User: Here are a nanobody and its target, the sulfurtransferase TusA from Marinomonas.

Target: MLNVQQYDVILDAKEDRCPMPLLKLKLALAKMAVGETICVYATDEGSLKDIPHFLALVGLPLVEQGEQDSIFHFVIRKQES

Starting nanobody: QVQLQESGGGLVQAGGSLRLSCAASAALSRIDLVGWYRQAPGKERAAAAAASSSGSTSAADSVKGRFTISRDNAKNTVYLQMNSLKPEDTAVYYCAADLPDNLLPLYWGQGTQVTVSS

In silico complex, binder last:
């Protein structure tokens, strides 16, 4: 594919129901280095609330958010606190 | 600081059930995410079940339909009901909680051992 974005971590949570995608995201973030990016894929509509809400509470900007074919994606960059 | 205390682990035969409890020192209404993780011998700690402050609950695919998480805010306690247990469910089970303003780390309990014999 042309113009494929590169992510350091891919978290495929498409078969998970909320809040499991968020739980998996938190575990992944704990293992990531500062500056790395993660793209989370989810299909449960609860993720549209849970993930952005968590990111806002902890002060992590949502780098990208979108939806294609009923699959949501969220791109987060781990930042130092 | 939140302290979590797991209980209810033990030895059980395959096909059996256990109910794990996690008592929290802080009001559950102030906790955004609470979950159960497990670490089997030789494996990384993995998420098993989670509950949000909004009341959403879920379980990982490997235990879907067999494990159920619930929250009792009045008792400040989180439960994991484990049914139809299999030997591969043998692990140390940890309760974990997250506060609104704390990205990392999650607050963890000390763990409780669950052993499922064939």
């Amino acid at each position: 594919m042309l113009n494929v974005q590169q992510y350091d971590v891919i978290l495929d949570a498409k078969e998970d129901r909320c809040p499991m995608p968020l739980l998996k995201l938190k575990l992944a973030l704990a293992k990531m280095a500062v500056g790395e990016t993660i793209c989370v894929y989810a299909t449960d509509e609860g993720s549209l609330k849970d993930i952005p809400h968590f990111l806002a509470l902890v002060g992590l900007p949502l780098v990208e958010q979108g939806e294609q074919d009923s699959i949501f994606h969220f791109v987060i960059r781990k930042q130092e606190s | 600081q939140v302290q979590l205390q797991e209980s209810g682990g033990g030895l059980v035969q395959a096909g059996g059930s256990l109910r794990l409890s996690c008592a929290a020192s802080a009001a559950l209404s102030r906790i955004d995410l609470v979950g159960w993780y497990r670490q089997a011998p030789g494996k990384e700690r993995a998420a098993a079940a989670a509950a949000s402050s909004s009341g959403s609950t879920s379980a990982a695919d490997s235990v879907k339909g067999r494990f159920t998480i619930s929250r009792d805010n009045a008792k400040n306690t989180v439960y994991l009901q484990m049914n139809s247990l299999k030997p591969e469910d043998t692990a140390v089970y940890y309760c974990a909680a997250d506060l609104p303003d704390n990205l990392l780390p999650l607050y963890w309990g000390q763990g409780t051992q669950v052993t499922v014999s064939s």

How does this design sit?

Model: All structures and binding effects here are computed, and none has been tested experimentally. Numbering runs sequentially along each chain.

Binder L33, Y37, A47 and A50 gather around target L23, while binder A50, S52 and S58 meet the target loop running from R17 to P19. In CDR3, D98 forms a salt bridge with target K26, and L103, L104 and L106 rest against the target's helices. Framework E44 pairs with target K31.

User: Take D32→F, D98→V and L103→P. D32 in CDR1 has no steady contact, D98 pairs with target K26, and L103 lies against target F54, V58 and L60. Will the target be bound less tightly?

Model: No, more tightly by prediction, so this mutant becomes the incumbent. F32 nestles among target L22, H53, F54 and L57. V98 still touches target K26 without the salt bridge, while P103 meets target L57 and V58. The backbones of binder P103 and L104 now hydrogen-bond to K26. Covering a largely hydrophobic patch with a ring plausibly helps, though no replacement can be credited alone.

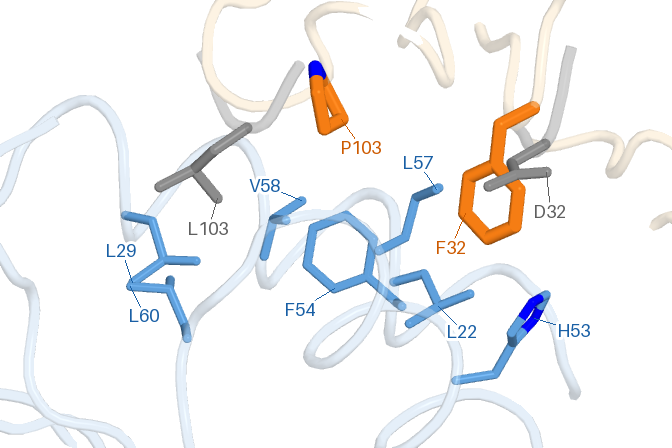
L103→P and D32→F near target L22, F54 and V58, with old side chains gray, new ones orange and target residues blue. Here and below, any dashes link polar atoms that lie close in one sampled model; the text counts only contacts that most of the models share.

User: L33 in CDR1 contacts target P19, L22 and L23. Is L33→I better, worse or the same for binding?

Model: Worse, in the prediction, and no reliable pose emerges. Isoleucine is similarly hydrophobic but branches closer to the backbone, so shape probably matters here.

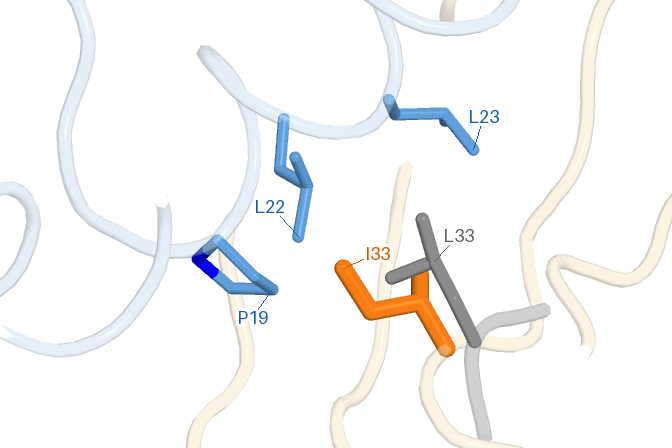
L33→I beside target P19, L22 and L23.

User: Consider A50→S, T57→V and P103→G. In CDR2, A50 touches target P19, M20 and L23, and T57 grazes C18 and P19. P103 bonds to target K26 and meets L57 and V58. Would this bind better or worse than the incumbent?

Model: Far worse, the modelling says, with its placement uncertain. A hydroxyl among nonpolar neighbours or a looser CDR3 could be responsible.

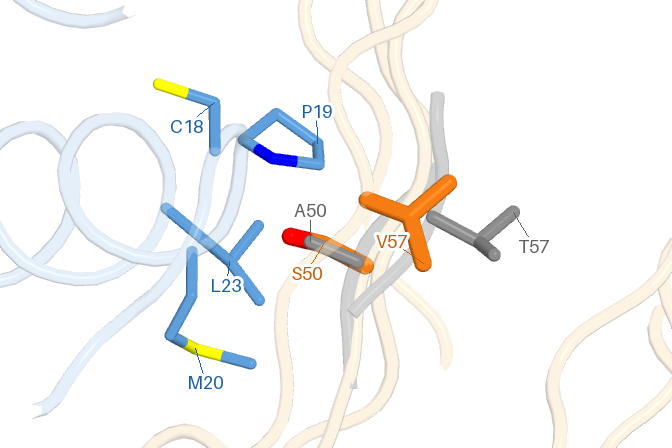
A50→S and T57→V near target C18, P19, M20 and L23, overlaid on the earlier pose.

User: Would L33→Y, at that same contact with target P19, L22 and L23, disrupt binding?

Model: Yes, severe disruption is predicted, and the complex cannot be placed with confidence. The ring may be too bulky. Together with the isoleucine result, this suggests a space closely fitted to leucine.

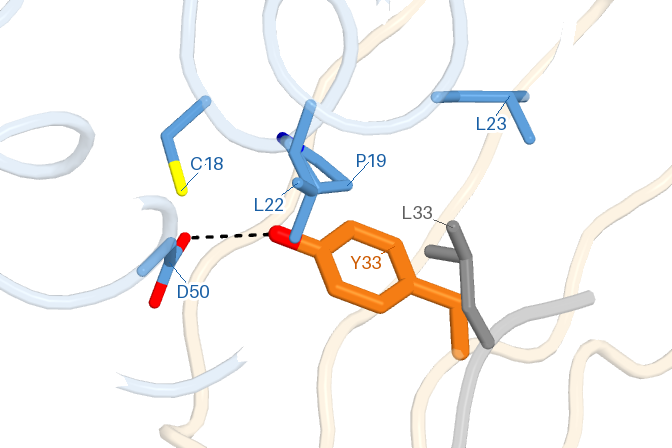
L33→Y among target C18, P19, L22, L23 and D50.

User: Evaluate G35→D with T57→Y. G35 in CDR1 just brushes target L23, and T57 skims C18 and P19.

Model: Predicted affinity falls sharply, leaving no trustworthy pose. Burying a charge beside target L23 would be costly, although the tyrosine might also crowd the target's loop.

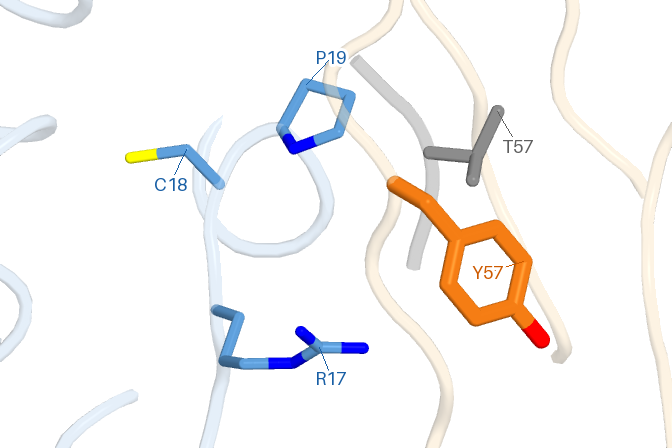
T57→Y near target R17, C18 and P19, overlaid on the earlier pose.

User: S56 in CDR2 lightly touches target C18 and P19. P103 and L104 bond to target K26, with P103 also against L57 and V58, and L104 against S81. Does S56→R with P103→F and L104→K weaken binding?

Model: No, predicted binding looks about the same, and the incumbent stays. R56 forms a salt bridge with target D44, F103 only grazes target S81, and K104 has no steady partner. The new charge pair may offset the lost CDR3 contacts.

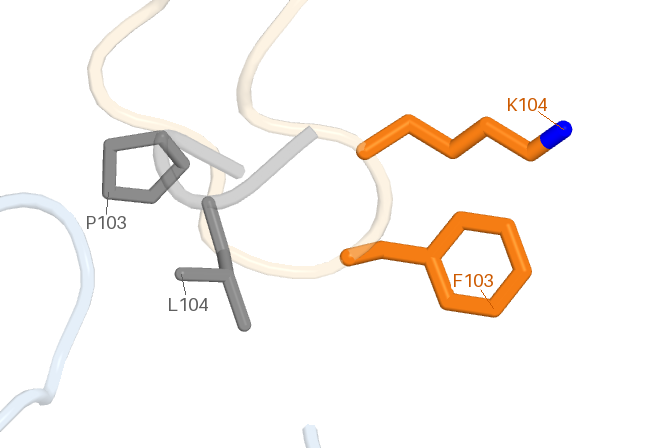
P103→F and L104→K, with the old binder overlaid on the new pose and no target residue near enough to draw.

User: A51 in CDR2 makes only glancing contact with target P19. Will the target be bound less tightly after A51→S?

Model: No, about equally tightly in the model, so the replacement is not kept. S51 is just as marginal, which probably explains the tolerance. Elsewhere, binder V98 gains target F54 and P103 loses target L57.

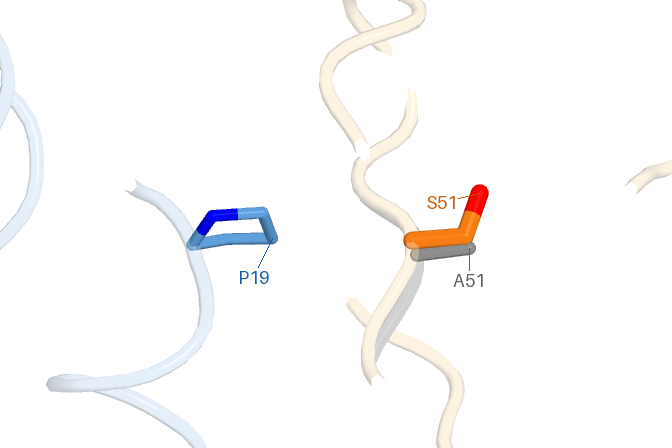
A51→S beside target P19.

User: Its neighbour S52 rests on target P19. Is S52→A better, worse or the same?

Model: Better, as computed, and it becomes the incumbent. A52 keeps the P19 contact, though binder P103 loses target L57. A methyl group likely suits the nonpolar proline ring better than a hydroxyl does.

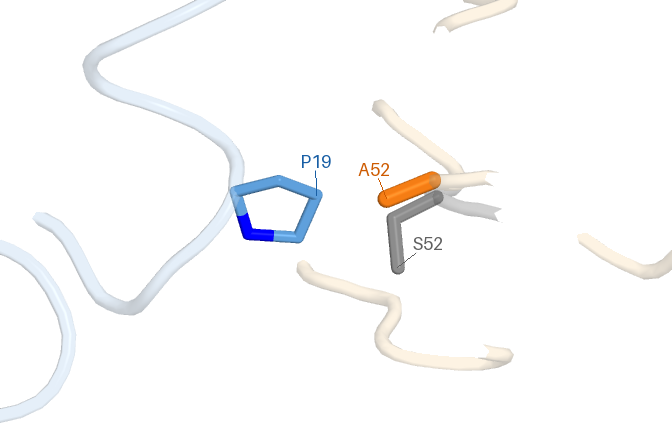
S52→A against target P19.

User: Take G35→S, P103→A and L106→K. G35 brushes target L23, P103 bonds to K26 and touches V58, and L106 lies along K26. Would this bind better or worse?

Model: Much worse than the incumbent, by prediction, with no dependable pose. K106 could repel target K26, and S35 could crowd target L23, but their effects cannot be separated from that of A103.

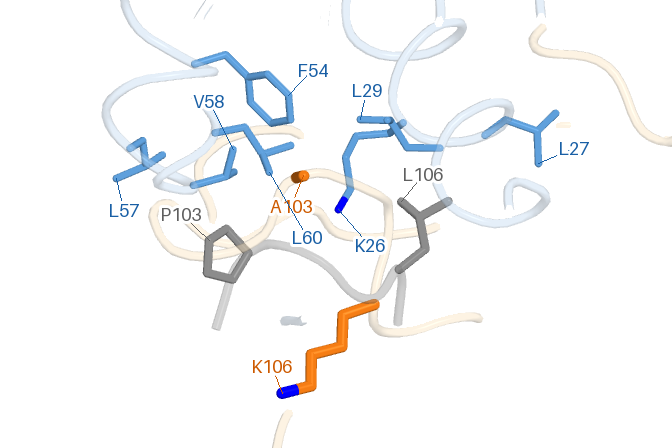
P103→A and L106→K near target K26, L57 and V58, overlaid on the earlier pose.

User: Would G35→N, S58→T and P105→E disrupt binding? G35 skims target L23 and P105 in CDR3 skims K26. S58 leans on target R17 and hydrogen-bonds to the backbone of R17, C18 and M20.

Model: Yes, heavy disruption is expected, and the docking is unresolved. Asparagine may not fit beside target L23, or threonine's extra methyl may upset the bonds to the loop.

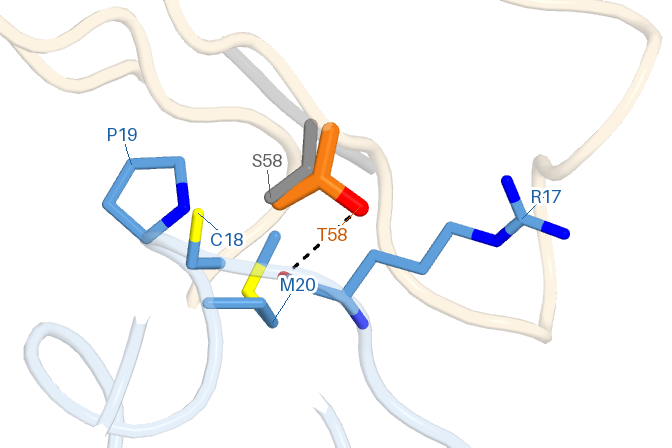
S58→T beside target R17, C18, P19 and M20.

User: Evaluate A52→M, L104→M and L106→R. A52 sits on target P19, L104 bonds to K26 and touches L60, and L106 rests on K26.

Model: Computed affinity drops steeply, and no convincing arrangement appears. Methionine may overfill the space at target P19, while arginine would bring positive charge close to target K26.

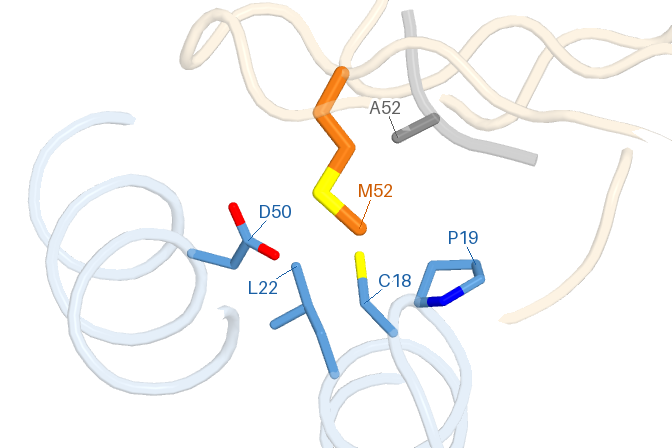
A52→M near target C18, P19, L22 and D50.

User: S58 holds the backbone of target R17, C18 and M20, and P100 in CDR3 touches target L57. Does S58→N with P100→F weaken binding?

Model: No, it is predicted to strengthen it, making this the incumbent. N58 lies against target R17 and C18, hydrogen-bonding only to the C18 backbone, and F100 meets target L57. Binder P103 regains L57, while A50 loses target M20. Better cover of L57 may outweigh the lost hydrogen bonds, but neither replacement is tested alone.

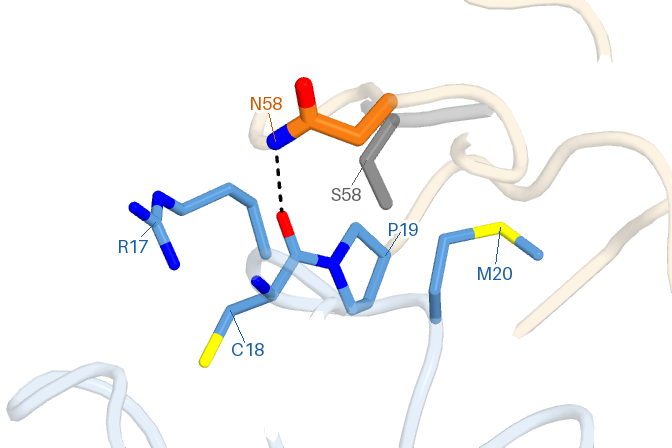
S58→N beside target R17, C18, P19 and M20.

User: F32 fits among target L22, H53, F54 and L57, G35 grazes L23, and S56 now bonds to the C18 backbone. Will the target be bound less tightly after F32→W, G35→R and S56→N?

Model: Yes, far less tightly according to the model, which settles on no clear pose. All three side chains grow, so crowding is a reasonable guess.

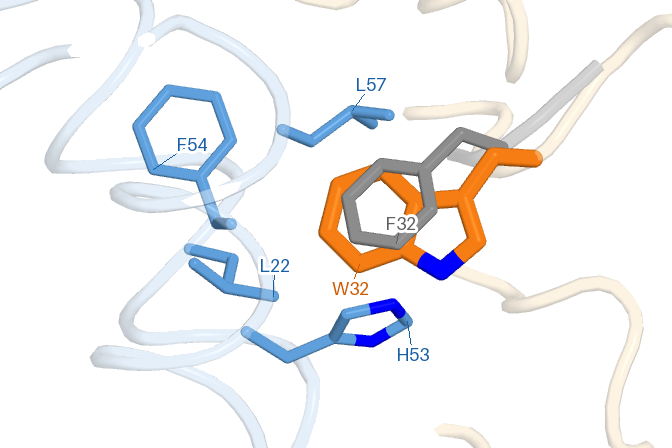
F32→W among target L22, H53, F54 and L57, overlaid on the earlier pose.

User: With F32 in that patch and G35 next to target L23, is F32→Y with G35→I better, worse or the same?

Model: Far worse in prediction, with the binding position in doubt. Tyrosine's hydroxyl may be unwelcome. Position 35 also accompanies large losses with charged, polar and now hydrophobic replacements, which hints at a lack of room.

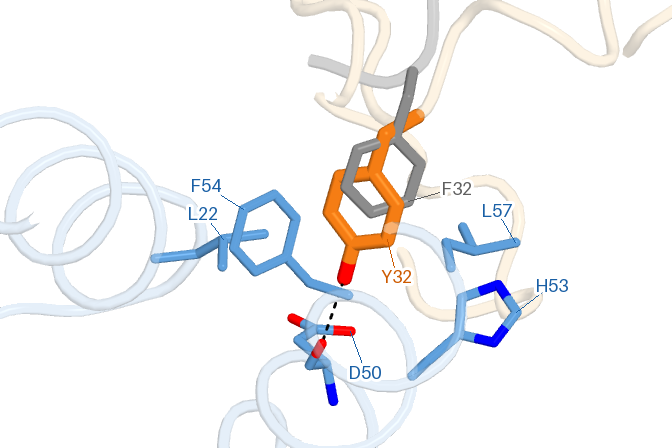
F32→Y among target L22, D50, H53, F54 and L57.

User: Take F32→Q, L33→D and A51→I. F32 covers the patch around target F54, L33 contacts P19, L22 and L23, and A51 brushes P19. Would this bind better or worse?

Model: Far worse than the incumbent, the prediction says, and without a credible pose. Putting an amide and an acid in place of two central hydrophobic contacts is the likeliest cause, though I51 may contribute.

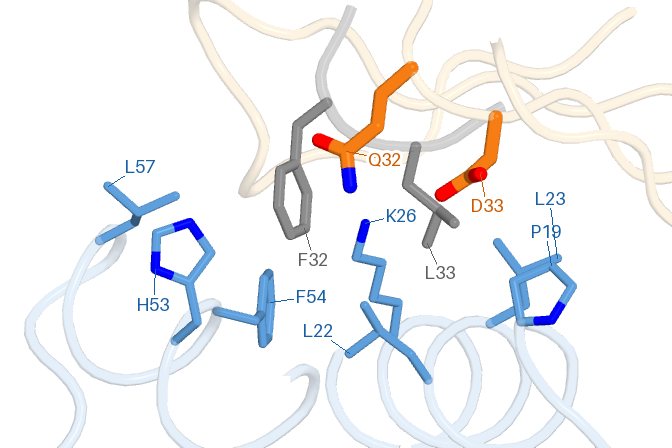
L33→D and F32→Q near target P19, L22, L23 and F54.

User: Would V34→M, V98→T and N102→D disrupt binding? V98 rests on target K26, while V34 in CDR1 and N102 in CDR3 have no lasting target contact.

Model: No, predicted binding improves, and this becomes the incumbent. T98 keeps the contact with target K26 and adds a hydrogen bond, offering a hydroxyl in a valine-like shape. That may explain the gain, but M34 and D102, still without steady contacts, could act indirectly.

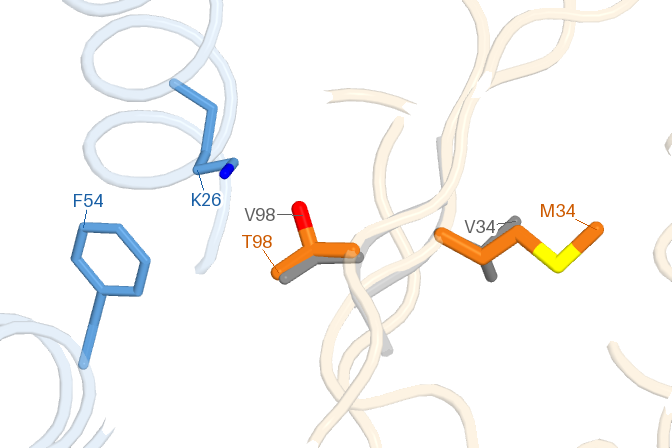
V98→T and V34→M, shown with target K26 and F54.

User: Evaluate G35→R, A50→M and L106→H. G35 skims target L23, A50 touches P19 and L23, and L106 lies along K26.

Model: Predicted affinity decreases greatly, and the pose is unreliable. Long side chains at 35 and 50 probably compete for space with target L23, and H106 may suit target K26 less well than leucine.

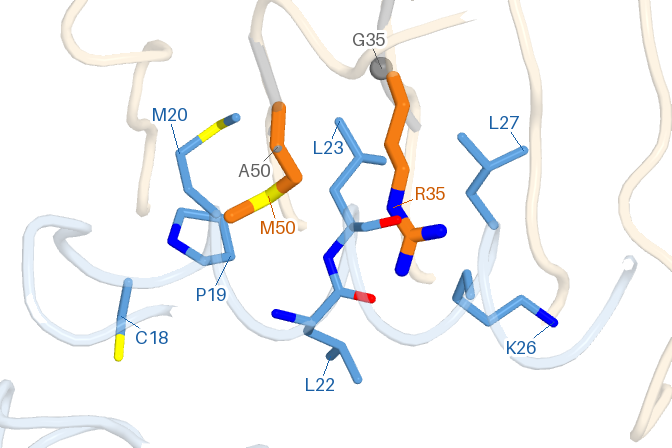
A50→M and G35→R near target P19, M20, L23 and K26, overlaid on the earlier pose.

User: Which design comes out best overall?

Model: The incumbent carrying D32→F, V34→M, S52→A, S58→N, D98→T, P100→F, N102→D and L103→P. It is predicted to bind far better than the start, with a confidently modelled interface.

Final nanobody: QVQLQESGGGLVQAGGSLRLSCAASAALSRIFLMGWYRQAPGKERAAAAAAASSGSTNAADSVKGRFTISRDNAKNTVYLQMNSLKPEDTAVYYCAATLFDDPLPLYWGQGTQVTVSS

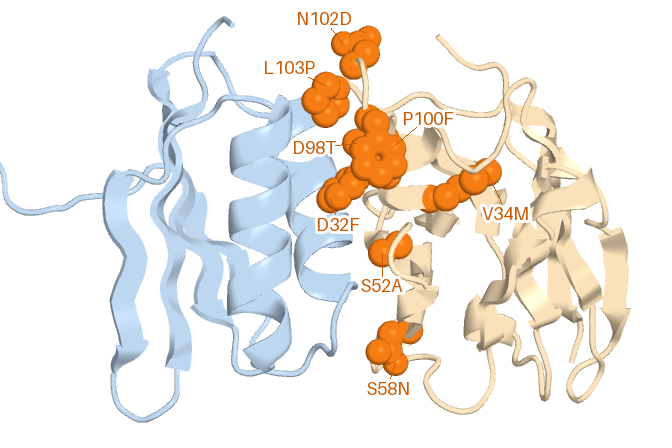
The final complex, with the target pale blue, the binder pale orange and side chains that differ from the start as orange spheres.

User: What does this target want from a binder?

Model: The predictions favor closely fitted hydrophobic contacts: binder F32 against target L22, H53, F54 and L57, leucine at 33 against P19, L22 and L23, and F100 and P103 over L57. They favor small residues facing target P19 and L23, namely binder G35, A50 and A52. Framework Y37, A47 and W108 extend the cover over target L23 and L27.

Polar groups are favored where they have partners. Binder T98 and the backbones of P103 and L104 bond to target K26, S56 and N58 bond to the target C18 backbone, and E44 pairs with target K31.

The predictions argue against isoleucine or tyrosine at binder position 33. They also discourage any side chain at 35, bulk at 50 or 52, replacing F32, and positive charge at 106, though those warnings rest on mutants with several replacements at once.